# Substitutions in a minibinder against the Stabilin-1 FAS1 domain

Target, a FAS1 domain of mouse Stabilin-1: YGDIIQELEANAHFSAFSQWFKNSSITLPADSRVTALVPSESAIRRLSLEDQAFWLQPKMLPELARAHFLQGAFSEEELARLNGQQVATLSATTRWQIHNISGKVWVQNATVDVPDLLATNGILHIVSQVL

Starting design, a 76-residue minibinder: MKKFKLSDRSKTRSTALMLAFPEAREVYEKALKEGKSEEEAFQAGLNIFWEAVEKNNPEEIFEKAKKYYEEVIAKQ

This is the structural model for those sequences.
Amino acid sequence: YGDIIQELEANAHFSAFSQWFKNSSITLPADSRVTALVPSESAIRRLSLEDQAFWLQPKMLPELARAHFLQGAFSEEELARLNGQQVATLSATTRWQIHNISGKVWVQNATVDVPDLLATNGILHIVSQVL
Amino acid sequence: MKKFKLSDRSKTRSTALMLAFPEAREVYEKALKEGKSEEEAFQAGLNIFWEAVEKNNPEEIFEKAKKYYEEVIAKQ
Repeated sequence: YGDIIQELEANAHFSAFSQWFKNSSITLPADSRVTALVPSESAIRRLSLEDQAFWLQPKMLPELARAHFLQGAFSEEELARLNGQQVATLSATTRWQIHNISGKVWVQNATVDVPDLLATNGILHIVSQVL
Repeated sequence: MKKFKLSDRSKTRSTALMLAFPEAREVYEKALKEGKSEEEAFQAGLNIFWEAVEKNNPEEIFEKAKKYYEEVIAKQ
């Protein structure tokens, strides 16, 4: 498997989020690992038109994209152990609350649906909602 | 003046970003102190914030928010 960017571009299940990331022009840290929280295609289709109009503008998209990357590589099991704690994202204004509820891992209000997709510089999880 | 009827999640996130801008923060906080609803305060602050967004590039918006949260909020 490649790095996070290569994995985002290679998988059709990441098509919309990959486009968001590309259009955002944000960069990932060179010397550390990240966790990509990739909304499913259906989660992206469920965004309201007003949320889309607000977030997908070039001036706002970078902050939306940054919030989908946790600082550090966390497997689903590692996230589960963080129950009740917050994890920093690449957005300076955004930390996500982690919950482990009956074995199901939540990042804020999104579930981790397809966990532990590996990359050379981190881990990807498919999540149930746009964060 | 653009009004966004955002989801609760989007309002929370945009409020955090908006509060990094002093002029928008002042308007938002004043509206709350005057007894206006959270939605009214959000829209008032958002209008001011949006003018700043339109005049700045995305990196300037990010750096302003980062500085505010690292220097002001993280130390509270």

The site on the target was largely helical. Target residues F54, W55 and M60 formed a hydrophobic surface, accompanied by the polar or charged E50, D51, Q57, K59, E63 and R66, and by loops carrying A92, T93, Q129 and V130. The binder met this site with its N-terminal loop, helices 1, 3 and 4, and the loop between the last two. None of these binders was made or assayed, and all structures and effects on binding were computed.

Each trial was compared with the parent sequence, meaning the best design up to that point. All substitutions were in the binder, and they were carried forward only where stated.

Trial 1. F4L+V53F caused a large decrease in predicted affinity. In the parent sequence, binder loop residue F4 lay against target F54, while V53 in helix 3 touched target K59 and M60 and made a backbone hydrogen bond to K59. The variant could not be placed reliably on the target. Loss of an aromatic pairing at position 4 or crowding by the larger ring at position 53 might have been responsible, but the two effects were not separated.

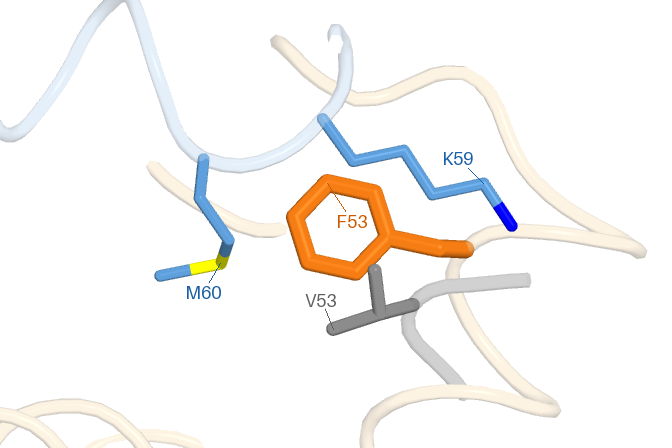
V53F beside target K59 and M60, with the old side chain in gray, the new one in orange and target residues in blue. Here and below, any dashes link polar atoms that lie close in one sampled model; the text counts only contacts that most of the models share.

Trial 2. With W50Y, predicted affinity decreased sharply. Binder W50, in helix 3, had spread its indole ring across target F54, Q57 and M60, and the tyrosine variant gave no dependable model of the complex. In this sequence background, the smaller and more polar ring may have covered too little of that surface.

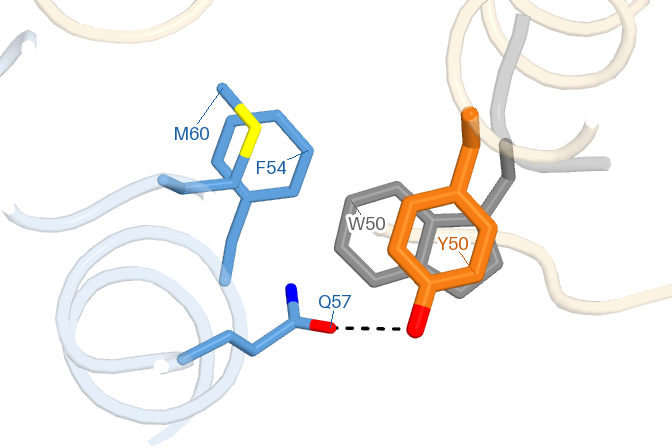
W50Y with target F54, Q57 and M60.

Trial 3. F4W+A16H left predicted affinity about the same. Binder W4 kept the contact with target F54 and also reached target E50, while H16 in helix 1 only grazed target T93, as alanine had. Target E50 also gained a salt bridge with binder K2 and a contact with binder L6. A larger aromatic residue appeared to fit in the loop, but the added contacts brought no net benefit.

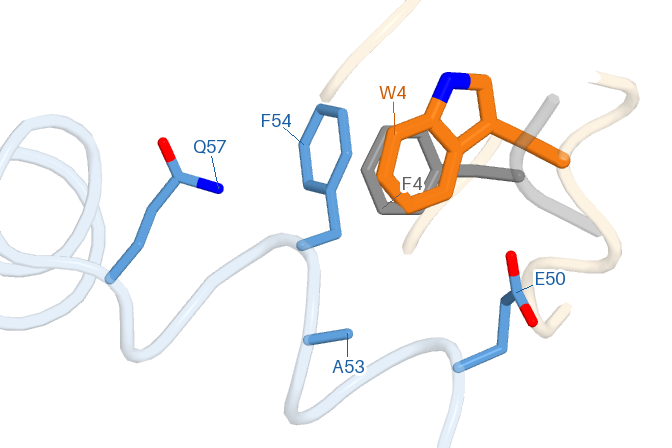
F4W with target E50, A53, F54 and Q57.

Trial 4. S10G was expected to reduce affinity greatly. Binder S10, in helix 1, had formed hydrogen bonds with target D51 and W55 and rested against the W55 ring. No reliable binding arrangement emerged for the variant. Glycine removes the hydroxyl group and tends to destabilize helices, and either change could have loosened this part of the interface.

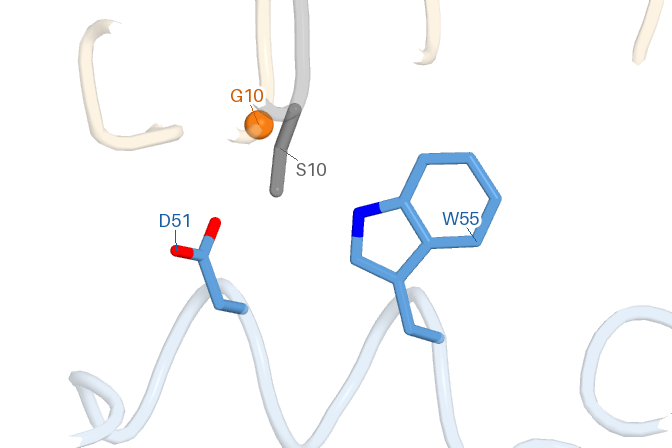
S10G with target D51 and W55.

Trial 5. S14D produced a large decrease in predicted affinity. Binder S14, one turn further along helix 1, had contacted target F54, and the placement of the variant was uncertain. A likely explanation was the cost of stripping water from a carboxylate to set it against an aromatic surface.

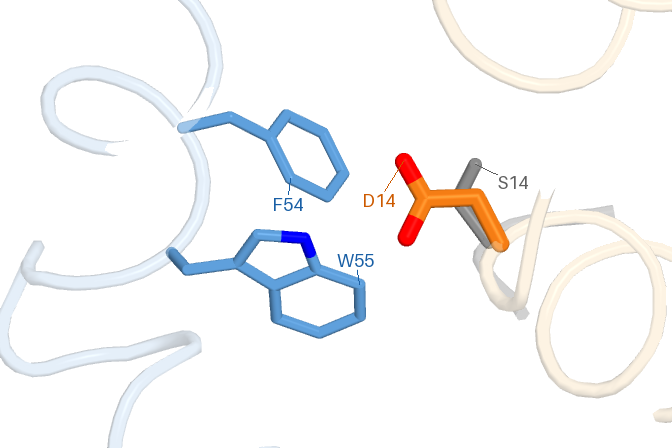
S14D, superimposed on the parent pose, with target F54 and W55.

Trial 6. Predicted affinity increased with E54M. Binder E54, in helix 3, had offered only a backbone hydrogen bond to target K59. Methionine preserved that bond and added side-chain contacts with target Q57 and K59. Elsewhere, binder S14 gained contact with target W55 and binder F62 with target M60, while binder S10 lost its packing against W55. The flexible, nonpolar side chain probably suited the aliphatic portions of the target's glutamine and lysine better than glutamate did. E54M became part of the parent sequence.

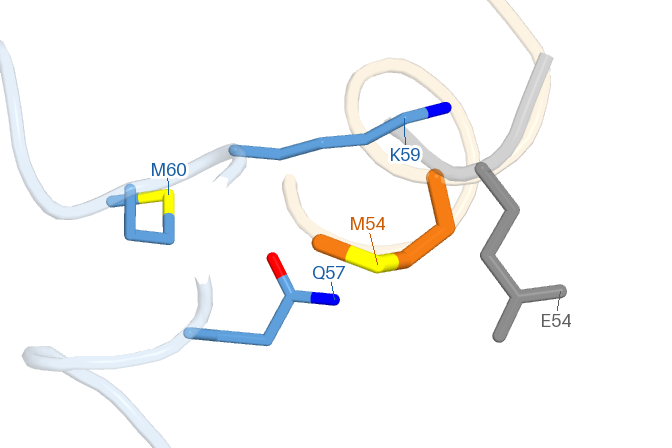
E54M with target Q57, K59 and M60.

Trial 7. For S10E+Y69D, predicted affinity decreased steeply. Binder S10 had been hydrogen-bonded to target D51 and W55, and Y69 in helix 4 had covered target A92 and T93. The new contacts could not be assigned with confidence. Glutamate would bring a longer, negatively charged side chain close to target D51, and aspartate would remove the ring from the target loop, so either substitution could have been harmful.

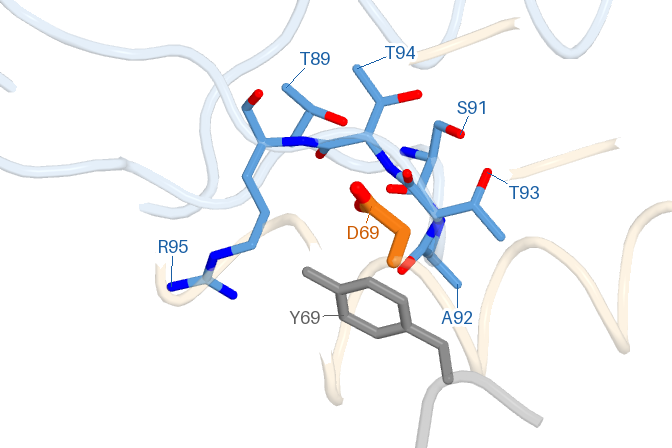
Y69D, superimposed on the parent pose, with target T89, S91, A92, T93, T94 and R95.

Trial 8. F4S+P58M was expected to reduce affinity by a wide margin. Binder F4 had contacted target F54, and P58, at the start of helix 4, had contacted target K59. The variant had no well-defined position on the target. Serine offers little hydrophobic surface, and replacing proline may have altered how the helix began, although their separate contributions remained unknown.

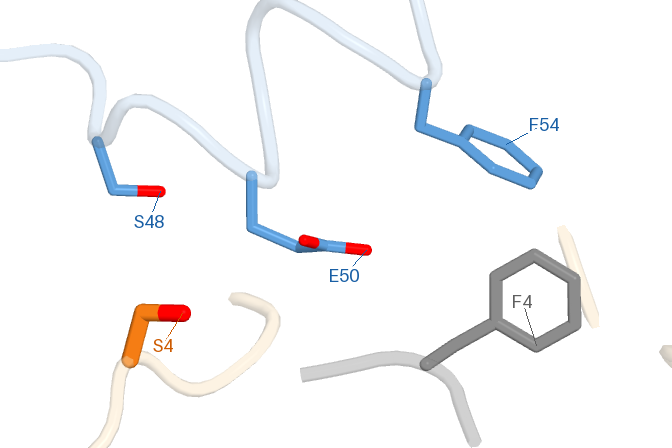
F4S, superimposed on the parent pose, with target S48, E50 and F54.

Trial 9. L6I+L46F led to a large decrease in predicted affinity. Binder L6 in the N-terminal loop and L46 in helix 3 had both rested against target F54, and no trustworthy complex was obtained after their replacement. Both new residues were hydrophobic, which suggested a problem of shape, arising from the β-branch of isoleucine, the bulk of phenylalanine or both.

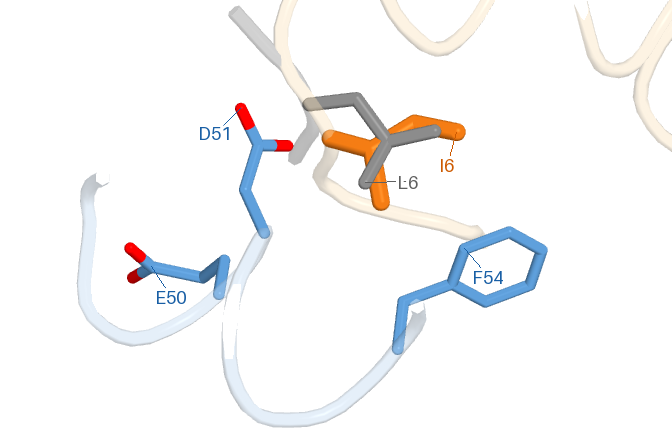
L6I with target E50, D51 and F54.

Trial 10. L6E strongly decreased predicted affinity. Binder L6 had lain against target E50 and F54, whereas the variant could not be positioned with confidence. Glutamate presumably made a poor partner for the phenyl ring and may also have been repelled by target E50 and D51.

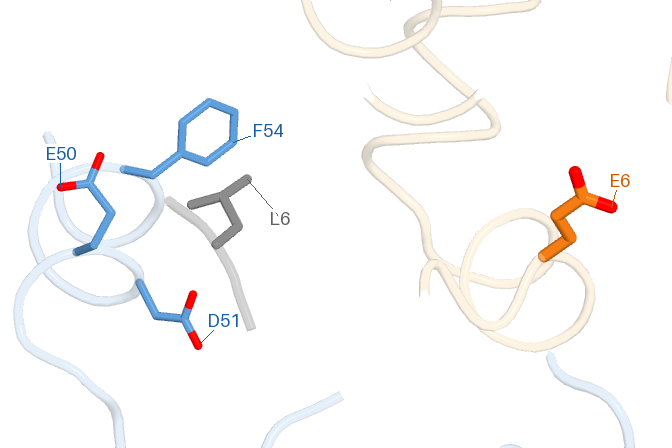
L6E, superimposed on the parent pose, with target E50, D51 and F54.

Trial 11. R13M+S14L produced a large increase in predicted affinity. In helix 1, binder R13 had contacted target W55 and formed a hydrogen bond to the backbone of target L131. M13 gave up that bond, kept W55 and added contacts with target E63 and A67. Binder L14 met target F54 and W55, as serine had, but with a larger nonpolar side chain. Binder S10 regained its packing against W55, while binder L17 lost contact with target W55 and E63, and binder L46 with target F54. Better burial of the target's aromatic pair probably outweighed these losses, though neither substitution was tested alone. Both were carried into the parent sequence.

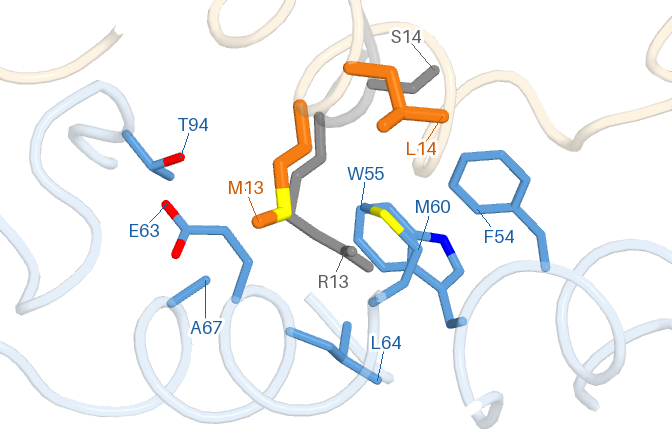
R13M+S14L with target F54, W55, M60, E63, L64, A67 and T94.

Trial 12. Predicted affinity decreased with L6M+A16G. Binder M6 retained the contact with target F54, and G16 remained at the fringe of target T93. Binder M13 gained contact with target W96, but binder R9 lost its hydrogen bond to target Q129. The contacts at the substituted positions did not explain the decrease, which may have reflected the lost bond or added flexibility in the loop and helix 1.

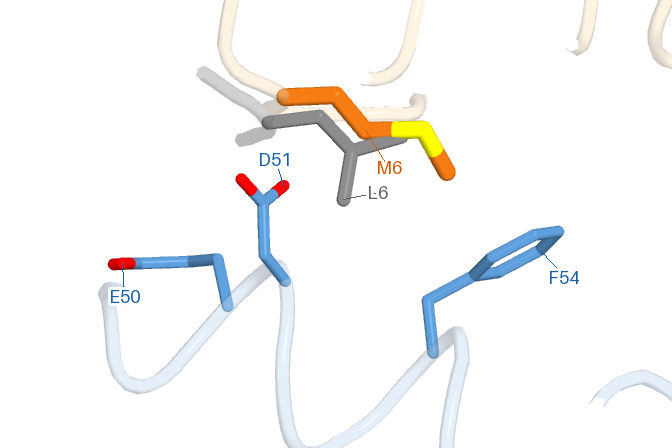
L6M with target E50, D51 and F54.

Trial 13. N56Y was expected to reduce affinity substantially. Binder N56, in the loop between helices 3 and 4, had made a backbone hydrogen bond to target K59. Tyrosine lost the bond and only brushed that lysine, and binder M54 also ceased to pack against it. Asparagine readily adopts turn conformations that other residues disfavor, so the substitution may have reshaped the backbone that held target K59.

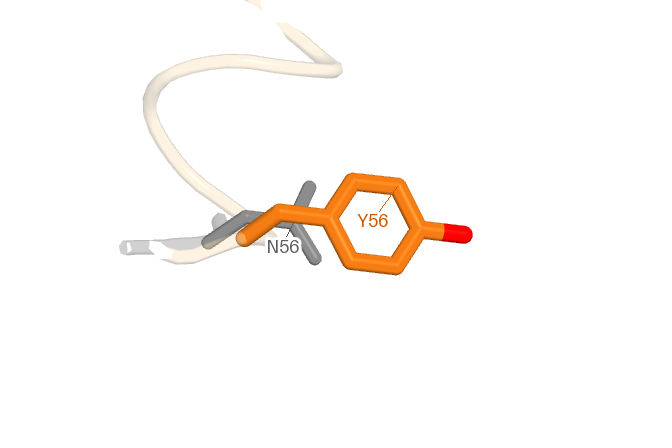
N56Y, with no target residue near enough to be drawn.

Trial 14. With M13L+E59Y, predicted affinity decreased sharply. Binder L13 kept target W55 but exchanged the contacts with target E63 and A67 for one with W96. In helix 4, binder E59 had formed a salt bridge with target R66, whereas Y59 found no consistent partner. Binder Y69 gained contact with target A92, and binder M54 lost its packing against target K59. Both the missing charge pair and the shorter, branched side chain at position 13 were plausible causes.

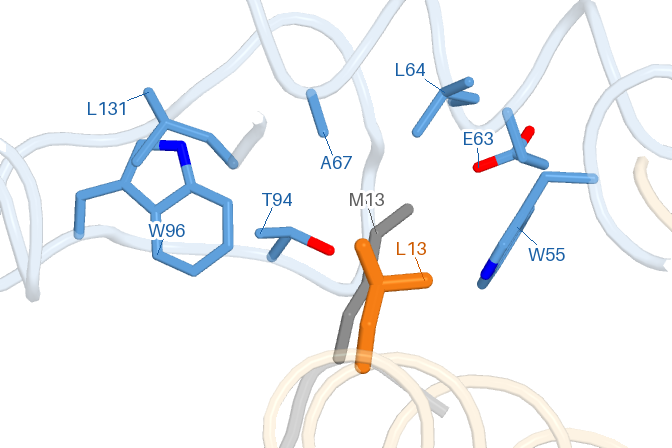
M13L with target W55, E63, L64, A67, T94, W96 and L131.

Trial 15. Y69F decreased predicted affinity. Binder F69 lay against target T93 just as tyrosine had, although binder M54 lost its packing against target K59. The result implied a role for the tyrosine hydroxyl at this partly polar loop, but no hydrogen bond to the target was seen that would account for it.

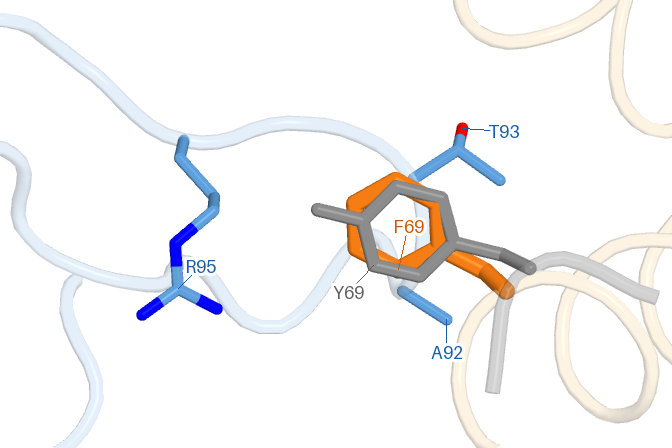
Y69F with target A92, T93 and R95.

Trial 16. F62Y+Y69R caused a large decrease in predicted affinity. In helix 4, binder F62 had contacted target M60 and E63, whereas Y62 met target R66 and A92. Binder R69 replaced the ring contact on target T93 with a hydrogen bond to the backbone of target A92. Binder V53 and P58 gained contacts with target M60 and P62, respectively, while binder L17 lost target T93 and binder M54 lost its packing against target K59. The more polar pair seemed to shift the fit of helix 4, and the new contacts apparently did not compensate.

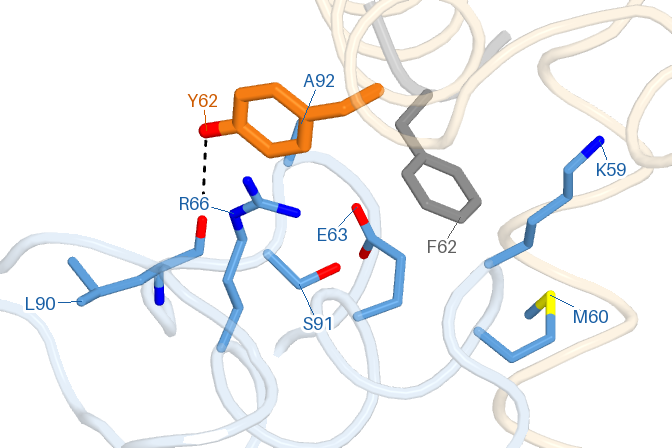
F62Y with target K59, M60, E63, R66, L90, S91 and A92.

Trial 17. Predicted affinity was essentially unchanged by D8E. Neither residue at this position in binder helix 1 made a persistent contact with the target. Adding a methylene group while keeping the negative charge probably altered little that the target could sense.

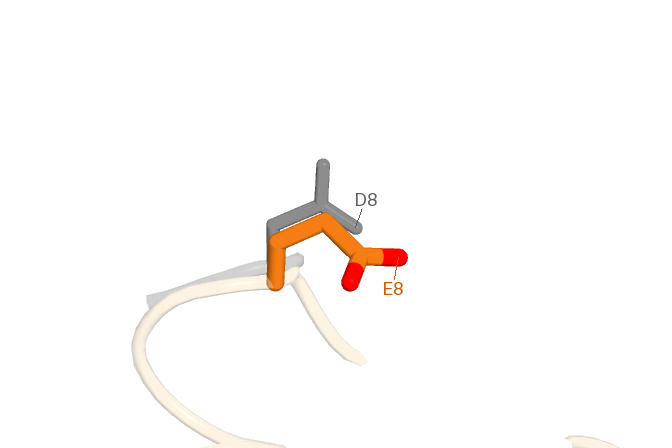
D8E, with no target residue near enough to be drawn.

Trial 18. A16I was expected to reduce affinity greatly. Binder A16 had made only marginal contact with target T93. Isoleucine pressed against it more fully, while binder M54 lost its packing against target K59. Size alone was an unlikely explanation, since histidine had been tolerated here alongside F4W in an earlier background. The rigid, β-branched side chain may instead have disturbed the seating of helix 1.

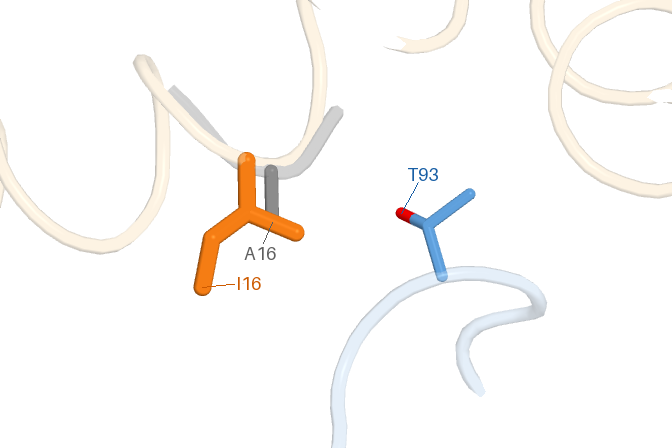
A16I with target T93.

Trial 19. W50Y+A65V was expected to enhance affinity. Binder Y50 kept the contacts that tryptophan had made with target F54 and Q57 and added a hydrogen bond to Q57. Binder V65, in helix 4, only skimmed target T93, as alanine had. Binder A16, L17 and M54 gained contacts with target T93, E63 and Q57, respectively, while L17 lost target T93 and binder V53 lost its backbone hydrogen bond to target K59. The contrast with trial 2 suggested that context mattered: binder W50 no longer contacted target M60 in this parent sequence, and the nonpolar residues acquired since may have made a smaller ring acceptable. A contribution from A65V could not be excluded. Both substitutions were retained.

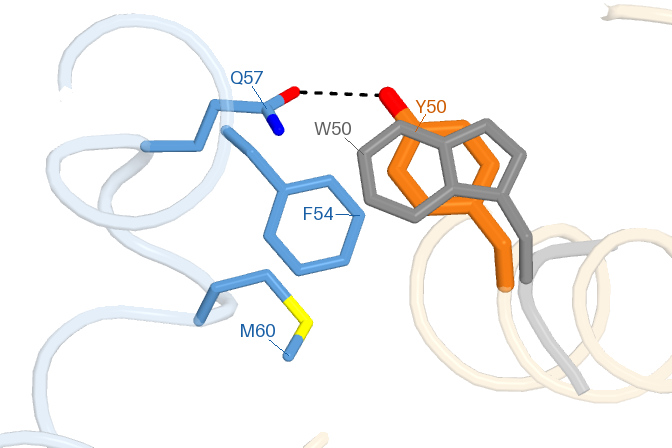
W50Y with target F54, Q57 and M60.

The best design overall came from trial 19: MKKFKLSDRSKTMLTALMLAFPEAREVYEKALKEGKSEEEAFQAGLNIFYEAVMKNNPEEIFEKVKKYYEEVIAKQ

It carried R13M+S14L+W50Y+E54M+A65V. Its predicted affinity was much higher than that of the starting design, and its interface was modelled with confidence.

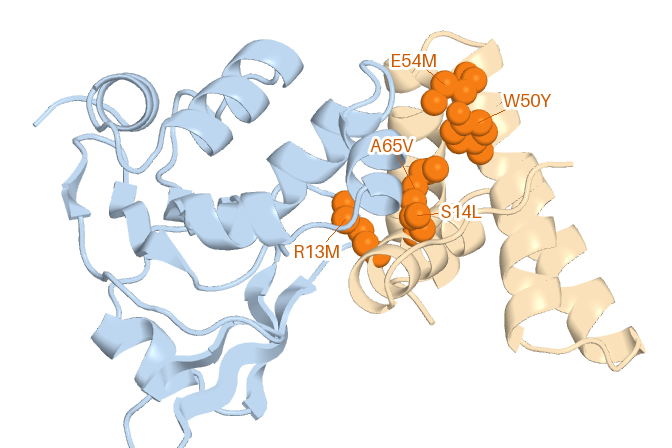
The whole final complex, with the target in pale blue, the binder in pale orange and side chains that differ from the start as orange spheres.

The predictions favored a binder that covered target F54, W55 and M60 with well-fitted hydrophobic side chains. Binder F4, L6, L14 and Y50 surrounded target F54, binder M13 and L14 covered target W55, and binder V53, M54 and F62 met target M60. The preferred residues were aromatic at binder positions 4, 50 and 62, leucine at 6 and 14, and flexible methionine at 13 and 54. Of the retained substitutions, only E54M was shown to increase predicted affinity by itself.

Around this core, the favored designs kept specific polar contacts. The small hydroxyl residues S7 and S10 of the binder engaged target D51, the backbone at binder M54 and N56 held target K59, and the acidic binder E59 paired with target R66. At the target's A92 and T93 loop, the predictions favored tyrosine at binder position 69 and alanine over isoleucine at 16. They argued against acidic residues at binder positions 6 and 14, glycine at 10 and a bulky ring in place of N56. Added contacts alone did not ensure higher predicted affinity, and several variants expected to reduce affinity shared the loss of packing between binder M54 and target K59.